Designing a minibinder against bacterial glutamyl-tRNA amidotransferase

Target sequence: MTLKEQIIADMTAAMKAKDASRTSTLRMVKAAIMNREKESGTPIDDEDVLKLLRSQVKQRRDSVEQYQKANRQDLAEKETTEIAVIESYLPQAASAEEIEQAVVEAIAETGATSMKDMGAVMKASMAKLAGKNAEGRFVSETVKKKLS

Starting binder: MENEKIIAVHKNPDGRYLAVIKISFEGSILVYVNLQGSPKDGFKITYIYGYDEKNKKLSKEEVEKLKKKLEEIVKEKEKEINEKAKKLQ

Here is the predicted structure of the unmutated complex.
């Protein structure tokens, strides 16, 4: 069963269970998948679904921060619970140790010596972390630390 | 004063459970703990959203100082999470 098929099946199950929050979250994810397929003209694969889910999580984490700043804990709680649903389809987050190791390997592989090599190191680091949920900001901070 | 509250529980058809616990420390620091697991395997923290008294995001170091206490709270809440999950239709 593909990840897309699992998400659609889980949305249907949430509808039958009358879990409105879970249904709404998964319906938005399904809609985003369908729009991506229309734009590309090709079926979406699991890797593209994972990219889309990571983007959804990032957007919603930004919303949590904004709602907290506005003292809207009710909205922040809603976003946090939606994030939990989406994250259940993502691989486990990369640890700090995994990120550091990937960056060290990427620097060695690319031969990077300075910040002008940042783009190459980031590309190689993200490739080495492809099986993990790695935050780009934390990866970039680690790269800067190693090259400065 | 109530410091820990389960604010969401979901059961995936594949047998995984998801939960979110809201935790208030001394009424000033607010933490949301996202969990994934099962009654058989226990629950693991998948993400921590922490905010200080000014609603600013806690640093990684501040979150790490809380992690042991958060794991204790999760262990205490596992039975309640399982009970709420059994009531899902």
């Amino acid at each position: 069963m593909t990840l897309k098929e699992q998400i659609i099946a889980d949305m249907t199950a949430a509808m039958k269970a009358k879990d409105a929050s879970r249904t709404s979250t998964l319906r938005m994810v399904k809609a985003a998948i369908m729009n991506r397929e229309k734009e590309s003209g090709t079926p979406i694969d699991d890797e593209d679904v994972l990219k889309l889910l990571r983007s959804q999580v990032k957007q919603r984490r930004d919303s949590v921060e904004q709602y907290q700043k506005a003292n809207r804990q009710d909205l922040a709680e809603k976003e946090t619970t939606e994030i939990a649903v989406i994250e259940s389809y993502l691989p486990q987050a990369a640890s700090a140790e995994e990120i550091e190791q990937a960056v060290v390997e990427a620097i060695a592989e690319t031969g990077a010596t300075s910040m002008k090599d940042m783009g190459a190191v980031m590309k190689a680091s993200m490739a080495k972390l492809a099986g993990k949920n790695a935050e780009g900001r934390f990866v970039s901070e680690t790269v800067k630390k190693k090259l400065s | 004063m109530e410091n820990e509250k389960i604010i969401a529980v979901h059961k995936n058809p594949d047998g995984r459970y998801l939960a979110v616990i809201k935790i208030s420390f001394e009424g000033s620091i607010l933490v949301y703990v996202n969990l994934q697991g099962s009654p058989k395997d226990g629950f693991k923290i998948t993400y921590i959203y922490g905010y200080d008294e000014k609603n600013k995001k806690l640093s990684k170091e501040e979150v790490e100082k809380l992690k042991k206490k958060l794991e204790e709270i999760v262990k205490e809440k596992e039975k309640e999470i399982n009970e709420k999950a059994k009531k899902l239709q």

Every structure and binding outcome here is a computer prediction, and none is measured in an assay.

Variant 1. The starting binder is the first reference, the best design so far. Its Leu18, on the second strand, rests against the target's Ala84 and Ser88 and is changed to Tyr. Once this substitution is introduced, the design is predicted to be a weaker binder. The model cannot place it reliably, perhaps because the ring is too bulky for such a close fit against the target helix.

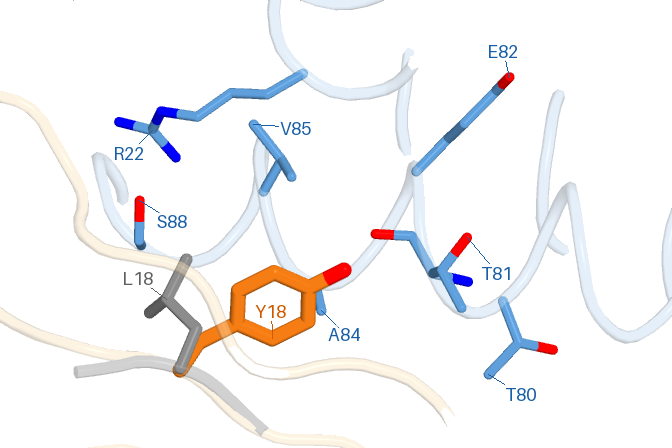
Leu18 to Tyr, overlaid on the reference pose near the target's Ala84 and Ser88, with the old side chain gray, the new one orange and target residues blue. The close-ups each come from a single predicted structure, whose polar contacts are dashed; some don't hold up in repeat predictions, and the text doesn't count them.

Variant 2. Binder Lys60, in the helix, only grazes the target's Phe138 and is changed to Tyr. With Tyr in place, the binder is predicted to underperform the reference. Its position on the target becomes uncertain, which so slight an original contact does not explain.

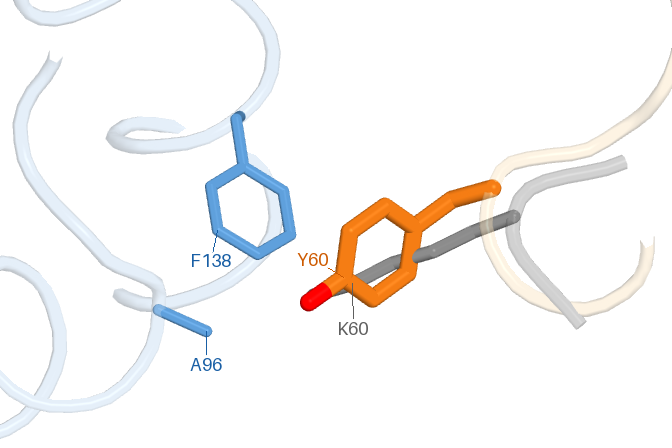
Lys60 to Tyr, overlaid on the reference pose near the target's Ala96 and Phe138.

Variant 3. Binder Tyr47, on the fourth strand, lies against the target's Arg61 and is changed to Val. Predicted binding deteriorates, and no dependable binding arrangement emerges. An aromatic ring offers arginine a broad surface that the short valine probably cannot supply.

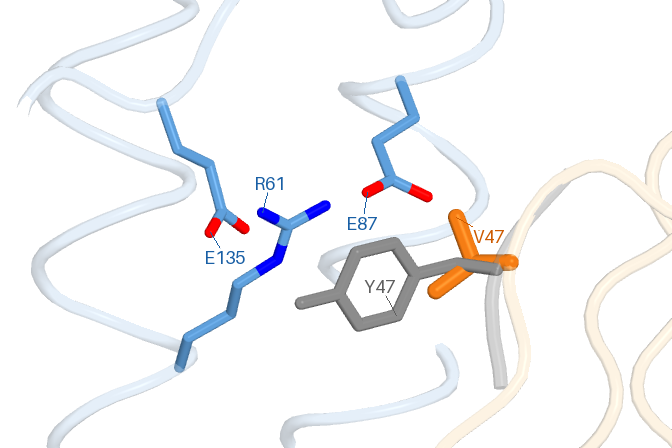
Tyr47 to Val, overlaid on the reference pose near the target's Arg61, Glu87 and Glu135.

Variant 4. Binder Ala8, on the first strand, touches the target's Thr81 and is changed to Pro. In this variant, interaction with the target is predicted to be disfavoured, and the placement is unreliable. Proline lacks the backbone NH used in strand pairing, so it may distort the sheet.

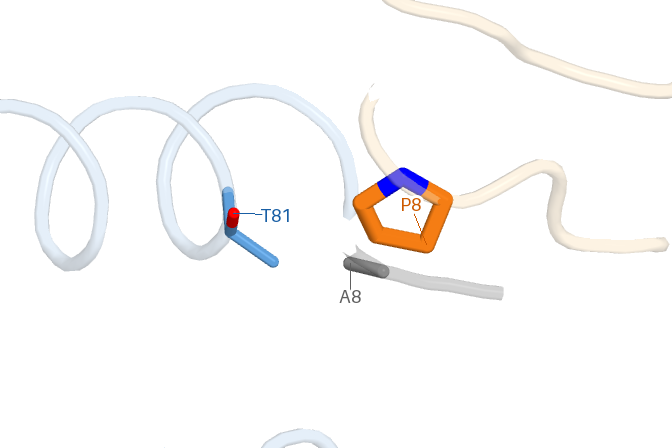
Ala8 to Pro beside the target's Thr81.

Variant 5. Binder Asn34, on the third strand, brushes the target's Thr80, Ile83, Ala84 and Glu87 and is changed to Ser. Should this substitution be adopted, the target is expected to be held more tightly. Ser34 makes no lasting contact, and binder Tyr32 loses its hydrogen bond to the target's Glu77, so the contacts do not explain the gain. This variant becomes the reference.

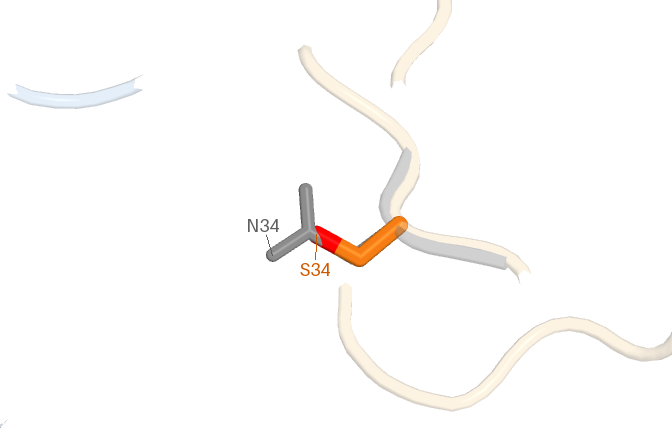
Asn34 to Ser, with the earlier binder overlaid on the new pose and no target residue near enough to draw.

Variant 6. Binder Gln36, on the third strand, has no consistent contact with the target and is changed to Thr. What this does, basically, is reduce predicted binding. The model is unsure where the variant sits, and there is no lost Gln36 contact to account for that.

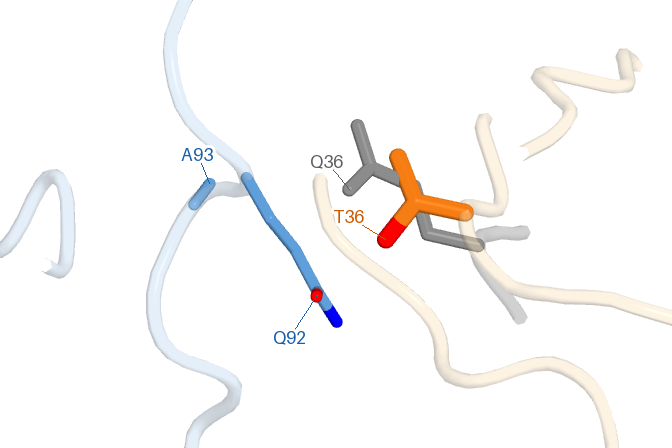
Gln36 to Thr near the target's Gln92 and Ala93.

Variant 7. Binder Arg16, on the second strand, just reaches the target's Gln92 and is changed to Asn. Once Asn is introduced, the design is predicted to be a much weaker binder, with no trustworthy placement. The faint contact of Arg16 does not explain so large a drop.

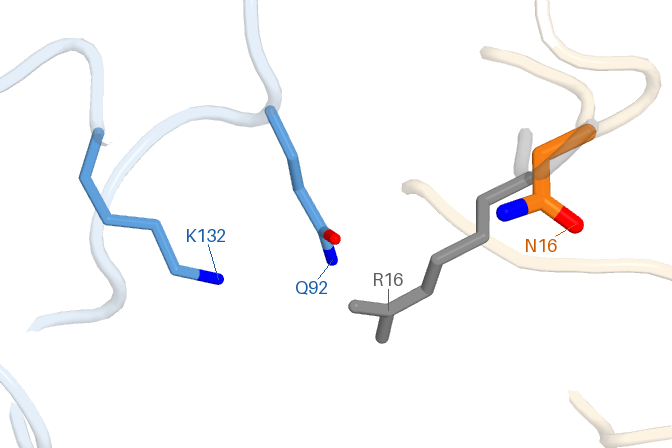
Arg16 to Asn near the target's Gln92 and Lys132.

Variant 8. Binder Lys11, on the first strand, makes no sustained contact with the target and is changed to Ala. With Ala in place, the binder roughly matches the reference in predicted binding. Ala11 also stays clear, although binder Tyr32 regains its hydrogen bond to the target's Glu77. This side chain appears to contribute little, and Lys11 is retained.

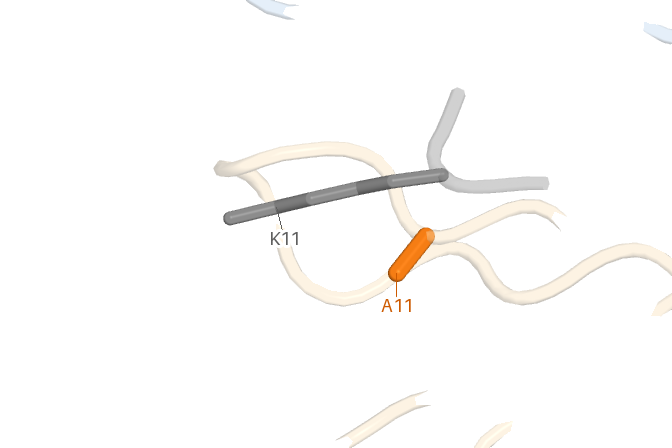
Lys11 to Ala, with the earlier binder overlaid on the new pose and no target residue near enough to draw.

Variant 9. Binder Ala8, which has no stable contact in the current reference, is changed to Leu. Predicted binding remains comparable. Leu8 reaches the target's Thr81, and binder Tyr32 bonds to Glu77, but binder His10 and Lys22 stop lying against the target's Val85 and Glu77, respectively. Gains and losses may cancel, and Ala8 stays. The position seems to tolerate bulk better than it does proline.

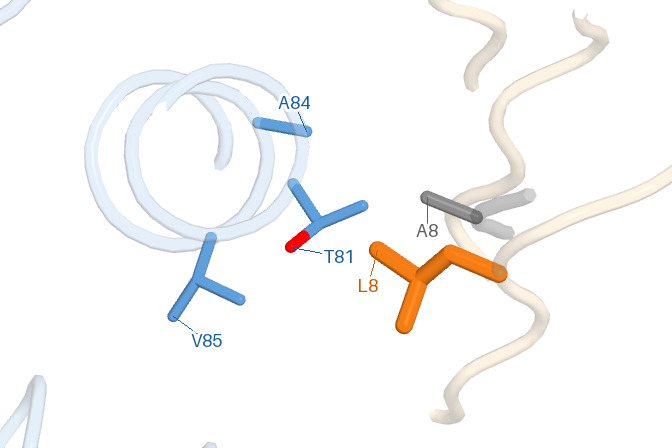
Ala8 to Leu beside the target's Thr81, Ala84 and Val85.

Variant 10. Two binder substitutions come together: His10 to Val on the first strand, and Tyr51 to Asn in a loop. His10 touches the target's Val85, and Tyr51 its Gln68. In this variant, interaction with the target is predicted to be favoured. Val10 covers both Ala84 and Val85, while Asn51 makes no steady contact. Binder Asn12 now meets the target's Ser88, Val20 meets its Thr80, and the Leu30 backbone hydrogen-bonds to its Gln68, though Lys22 no longer lies against its Glu77. Valine plausibly suits the small nonpolar patch, but neither substitution can be credited alone. Both enter the reference.

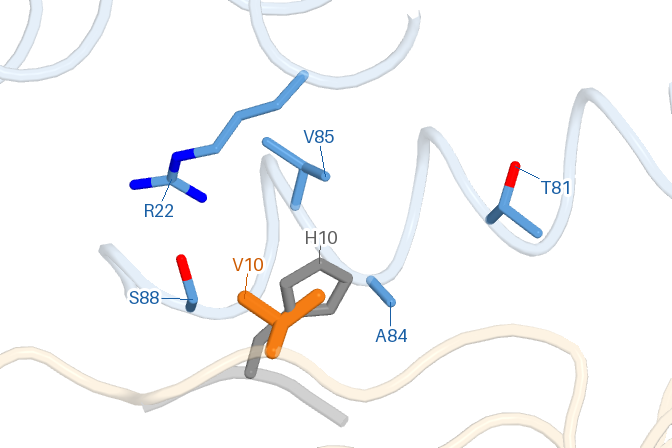
His10 to Val beside the target's Thr81, Ala84, Val85 and Ser88.

Variant 11. The binder receives Val20 to Leu on the second strand and Thr46 to Trp on the fourth. Val20 sits against the target's Thr80, and Thr46 against its Ala93. Should both be adopted, the target is expected to be held far more weakly. No convincing complex is modelled. Both add bulk where the partners already touch, so crowding at either site could be responsible.

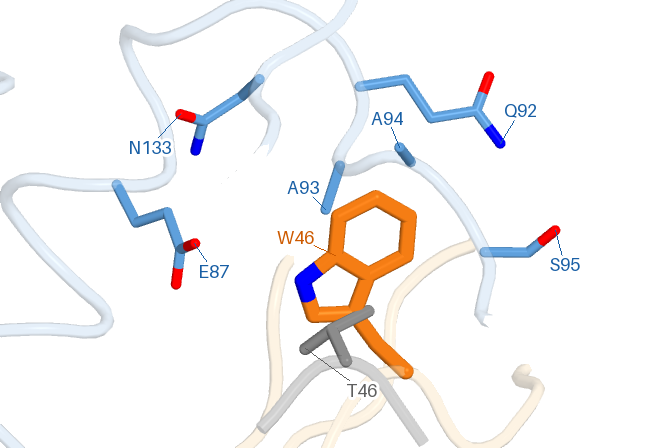
Thr46 to Trp, overlaid on the reference pose near the target's Gln92, Ala93, Ala94 and Ser95.

Variant 12. Binder Asn12, on the first strand, rests against the target's Ser88 and is changed to Ala. What this does is boost predicted binding. Ala12 keeps the contact, and binder Tyr49 gains a hydrogen bond to the target's Arg61. A methyl group may fit here without the cost of stripping water from an amide. This variant becomes the reference.

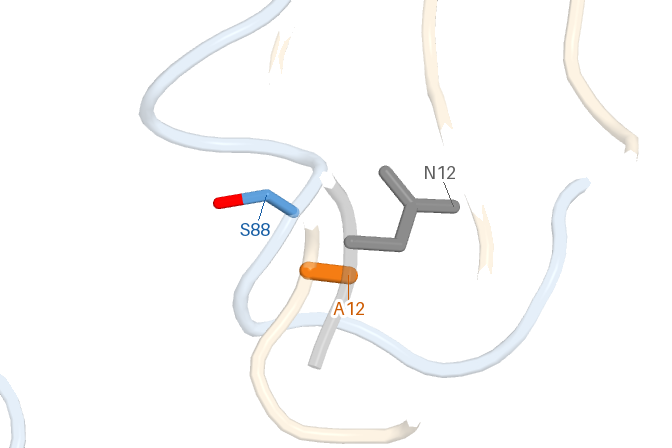
Asn12 to Ala beside the target's Ser88.

Variant 13. Binder Pro13, in a loop, nestles against the target's Gln6 and Tyr89 and is changed to Asn. Once Asn is introduced, the design is predicted to be neither a tighter nor a weaker binder. Asn13 only skims the target's Gln6, Asp10 and Ser88, suggesting that a snug fit here is not essential. Pro13 stays.

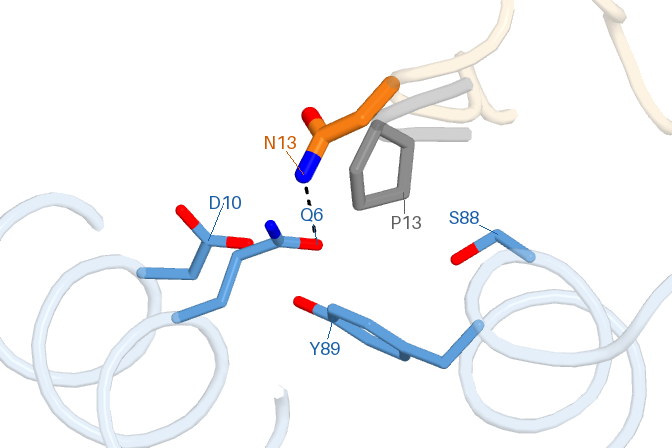
Pro13 to Asn near the target's Gln6, Asp10, Ser88 and Tyr89.

Variant 14. Binder Arg16 to Asn is tried on the current reference, where the arginine hydrogen-bonds to the backbone of the target's Glu87 and Leu90 and lies along Gln92. With Asn in place, the binder approximately matches the reference in predicted binding. Asn16 keeps only a glancing contact with Gln92, and Arg16 is retained. The same substitution is very costly in variant 7, so its effect depends on the design around it. Perhaps the intervening changes let the rest of the interface hold without the arginine.

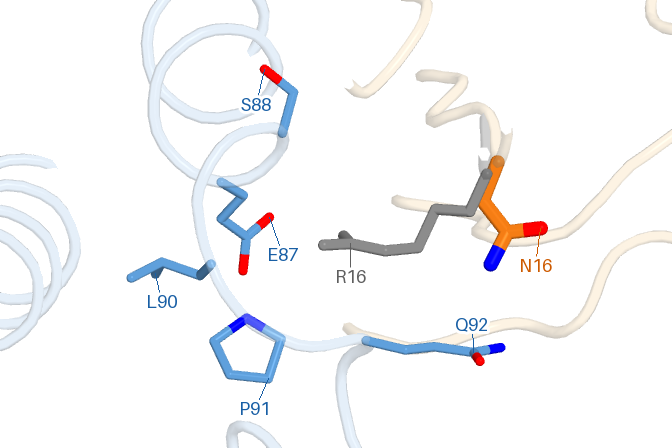
Arg16 to Asn near the target's Glu87, Leu90 and Gln92.

Variant 15. Binder Ser34, which has no persistent contact with the target, is changed to Gln. Predicted binding improves. Gln34 hydrogen-bonds to the target's Arg61 and Glu87. Its amide can both accept and donate hydrogen bonds, and the longer side chain probably provides the reach to link these oppositely charged residues. This variant becomes the reference.

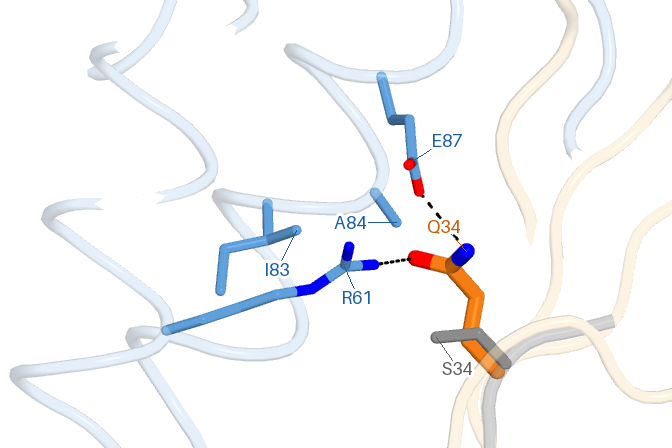
Ser34 to Gln beside the target's Arg61, Ile83, Ala84 and Glu87.

Variant 16. Binder Asp52, in a loop with no regular target contact, is changed to Glu. In this variant, interaction with the target is predicted to be essentially unaffected. Glu52 comes just within reach of the target's Glu65. Keeping the same charge at the edge of the interface probably changes little, and Asp52 stays.

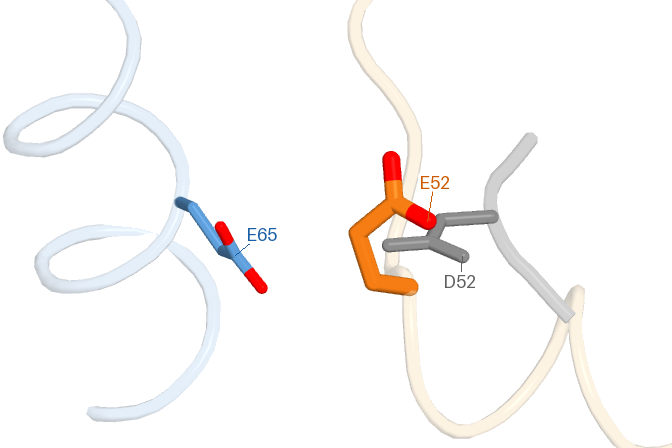
Asp52 to Glu near the target's Glu65.

Variant 17. Val10 to His and Gln34 to Asn restore two of the binder's starting residues. Val10 covers the target's Ala84 and Val85, and Gln34 bonds to its Arg61 and Glu87. Should both be adopted, the target is expected to be held much more weakly. His10 keeps the contacts of valine, but Asn34 bonds only to Glu87. Binder Pro13 leaves the target's Gln6, while binder Lys44 gains a salt bridge to the target's Glu98 and binder Leu88 meets the target's Ala13. The shorter amide's failure to reach Arg61 may matter, as may a polar ring on a nonpolar patch, but the effects cannot be separated.

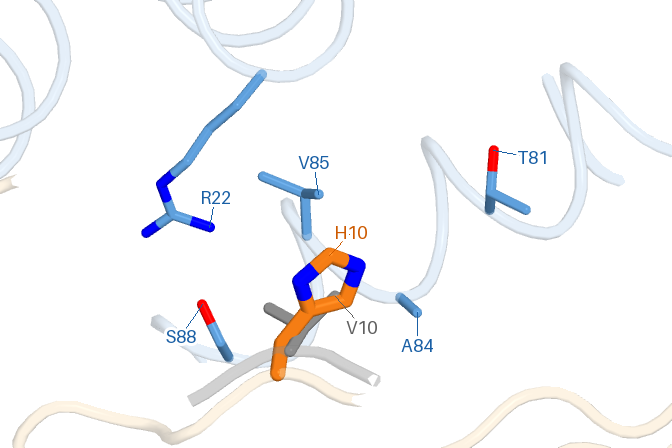
Val10 to His beside the target's Thr81, Ala84, Val85 and Ser88.

Variant 18. The binder receives Val20 to Arg and, on the fourth strand, Tyr49 to Lys. Val20 touches the target's Thr80, while Tyr49 hydrogen-bonds to Arg61 and lies against Arg61, Val64, Thr80 and Ile83. What the pair does is sharply reduce predicted binding. Arg20 touches the target's Thr80 and Ile83 and forms a salt bridge with Glu87, but sits near the like-charged Arg61. Lys49 touches the target's Glu65 and pairs with Glu141, but approaches the positive Arg137. Among other rearrangements, binder Gln34 loses its bond to Arg61. The new salt bridges probably cannot offset the repulsion and the lost aromatic packing, though each substitution's share is unknown.

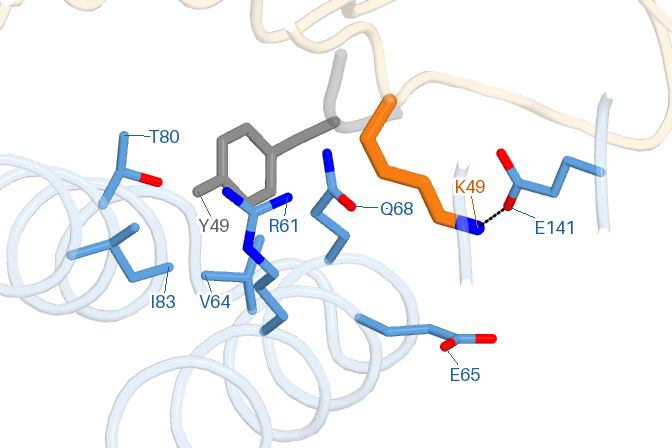
Tyr49 to Lys among the target's Arg61, Val64, Glu65, Thr80, Ile83 and Glu141.

Variant 19. Binder Gln34, which links the target's Arg61 and Glu87, is changed to Pro. Once Pro is introduced, the design is predicted to be a far weaker binder. Pro34 makes no lasting contact, and the binder shifts on the target. Binder Ile7 and Leu18 leave the target's Thr81 and Ala84, respectively, and Lys22 loses its salt bridge to the target's Glu77. Serine also lacks the amide and is tolerated earlier, so proline probably does additional harm by disturbing the strand.

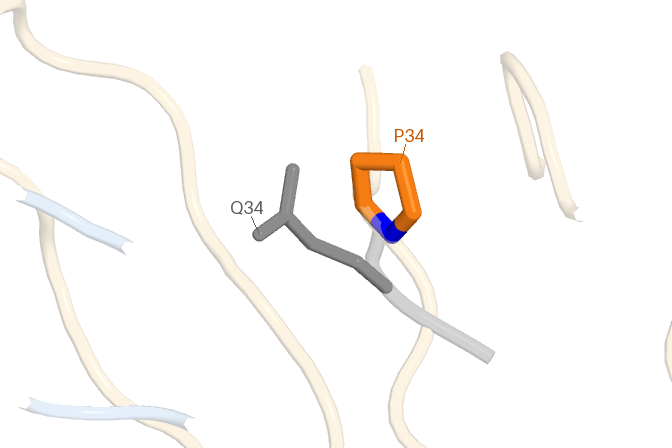
Gln34 to Pro, with the earlier binder overlaid on the new pose and no target residue near enough to draw.

The best design overall is variant 15, which carries His10 to Val, Asn12 to Ala, Asn34 to Gln and Tyr51 to Asn. It is predicted to bind far better than the starting binder, with a confidently modelled interface.

Final binder: MENEKIIAVVKAPDGRYLAVIKISFEGSILVYVQLQGSPKDGFKITYIYGNDEKNKKLSKEEVEKLKKKLEEIVKEKEKEINEKAKKLQ

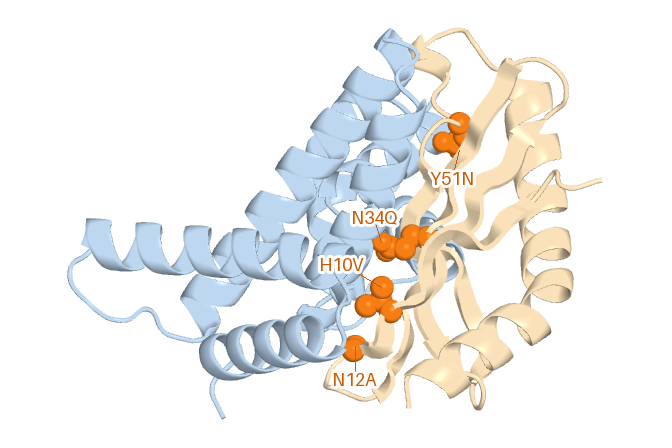
The final complex, with the target pale blue, the binder pale orange and the side chains that differ from the start as orange spheres.

For this target, the predictions favour a binder sheet that lays compact, mostly nonpolar side chains along the target helix from Glu77 to Ser88. Binder Ile7, Ala8, Val10, Ala12, Leu18 and Val20 form this surface, with Tyr32 and Lys22 engaging the target's Glu77. Around the target's Arg61, they favour aromatic rings at binder positions 47 and 49, and a glutamine at 34 that also reaches the target's Glu87. Binder Arg16, Gln36, Lys44, Ile45 and Thr46 extend the modelled interface along the target's Leu90 to Glu97, partly through hydrogen bonds to its backbone.

The predictions disfavour proline at binder strand positions 8 and 34, a large ring at 18, and replacing Gln36 with Thr or Lys60 with Tyr. On the evidence of paired substitutions only, they also disfavour added bulk at 20 and 46, and positive charges at 20 and 49. Binder positions 11, 13 and 52 tolerate the changes tried, whereas Arg16 is safer kept, because its predicted importance varies with the rest of the design.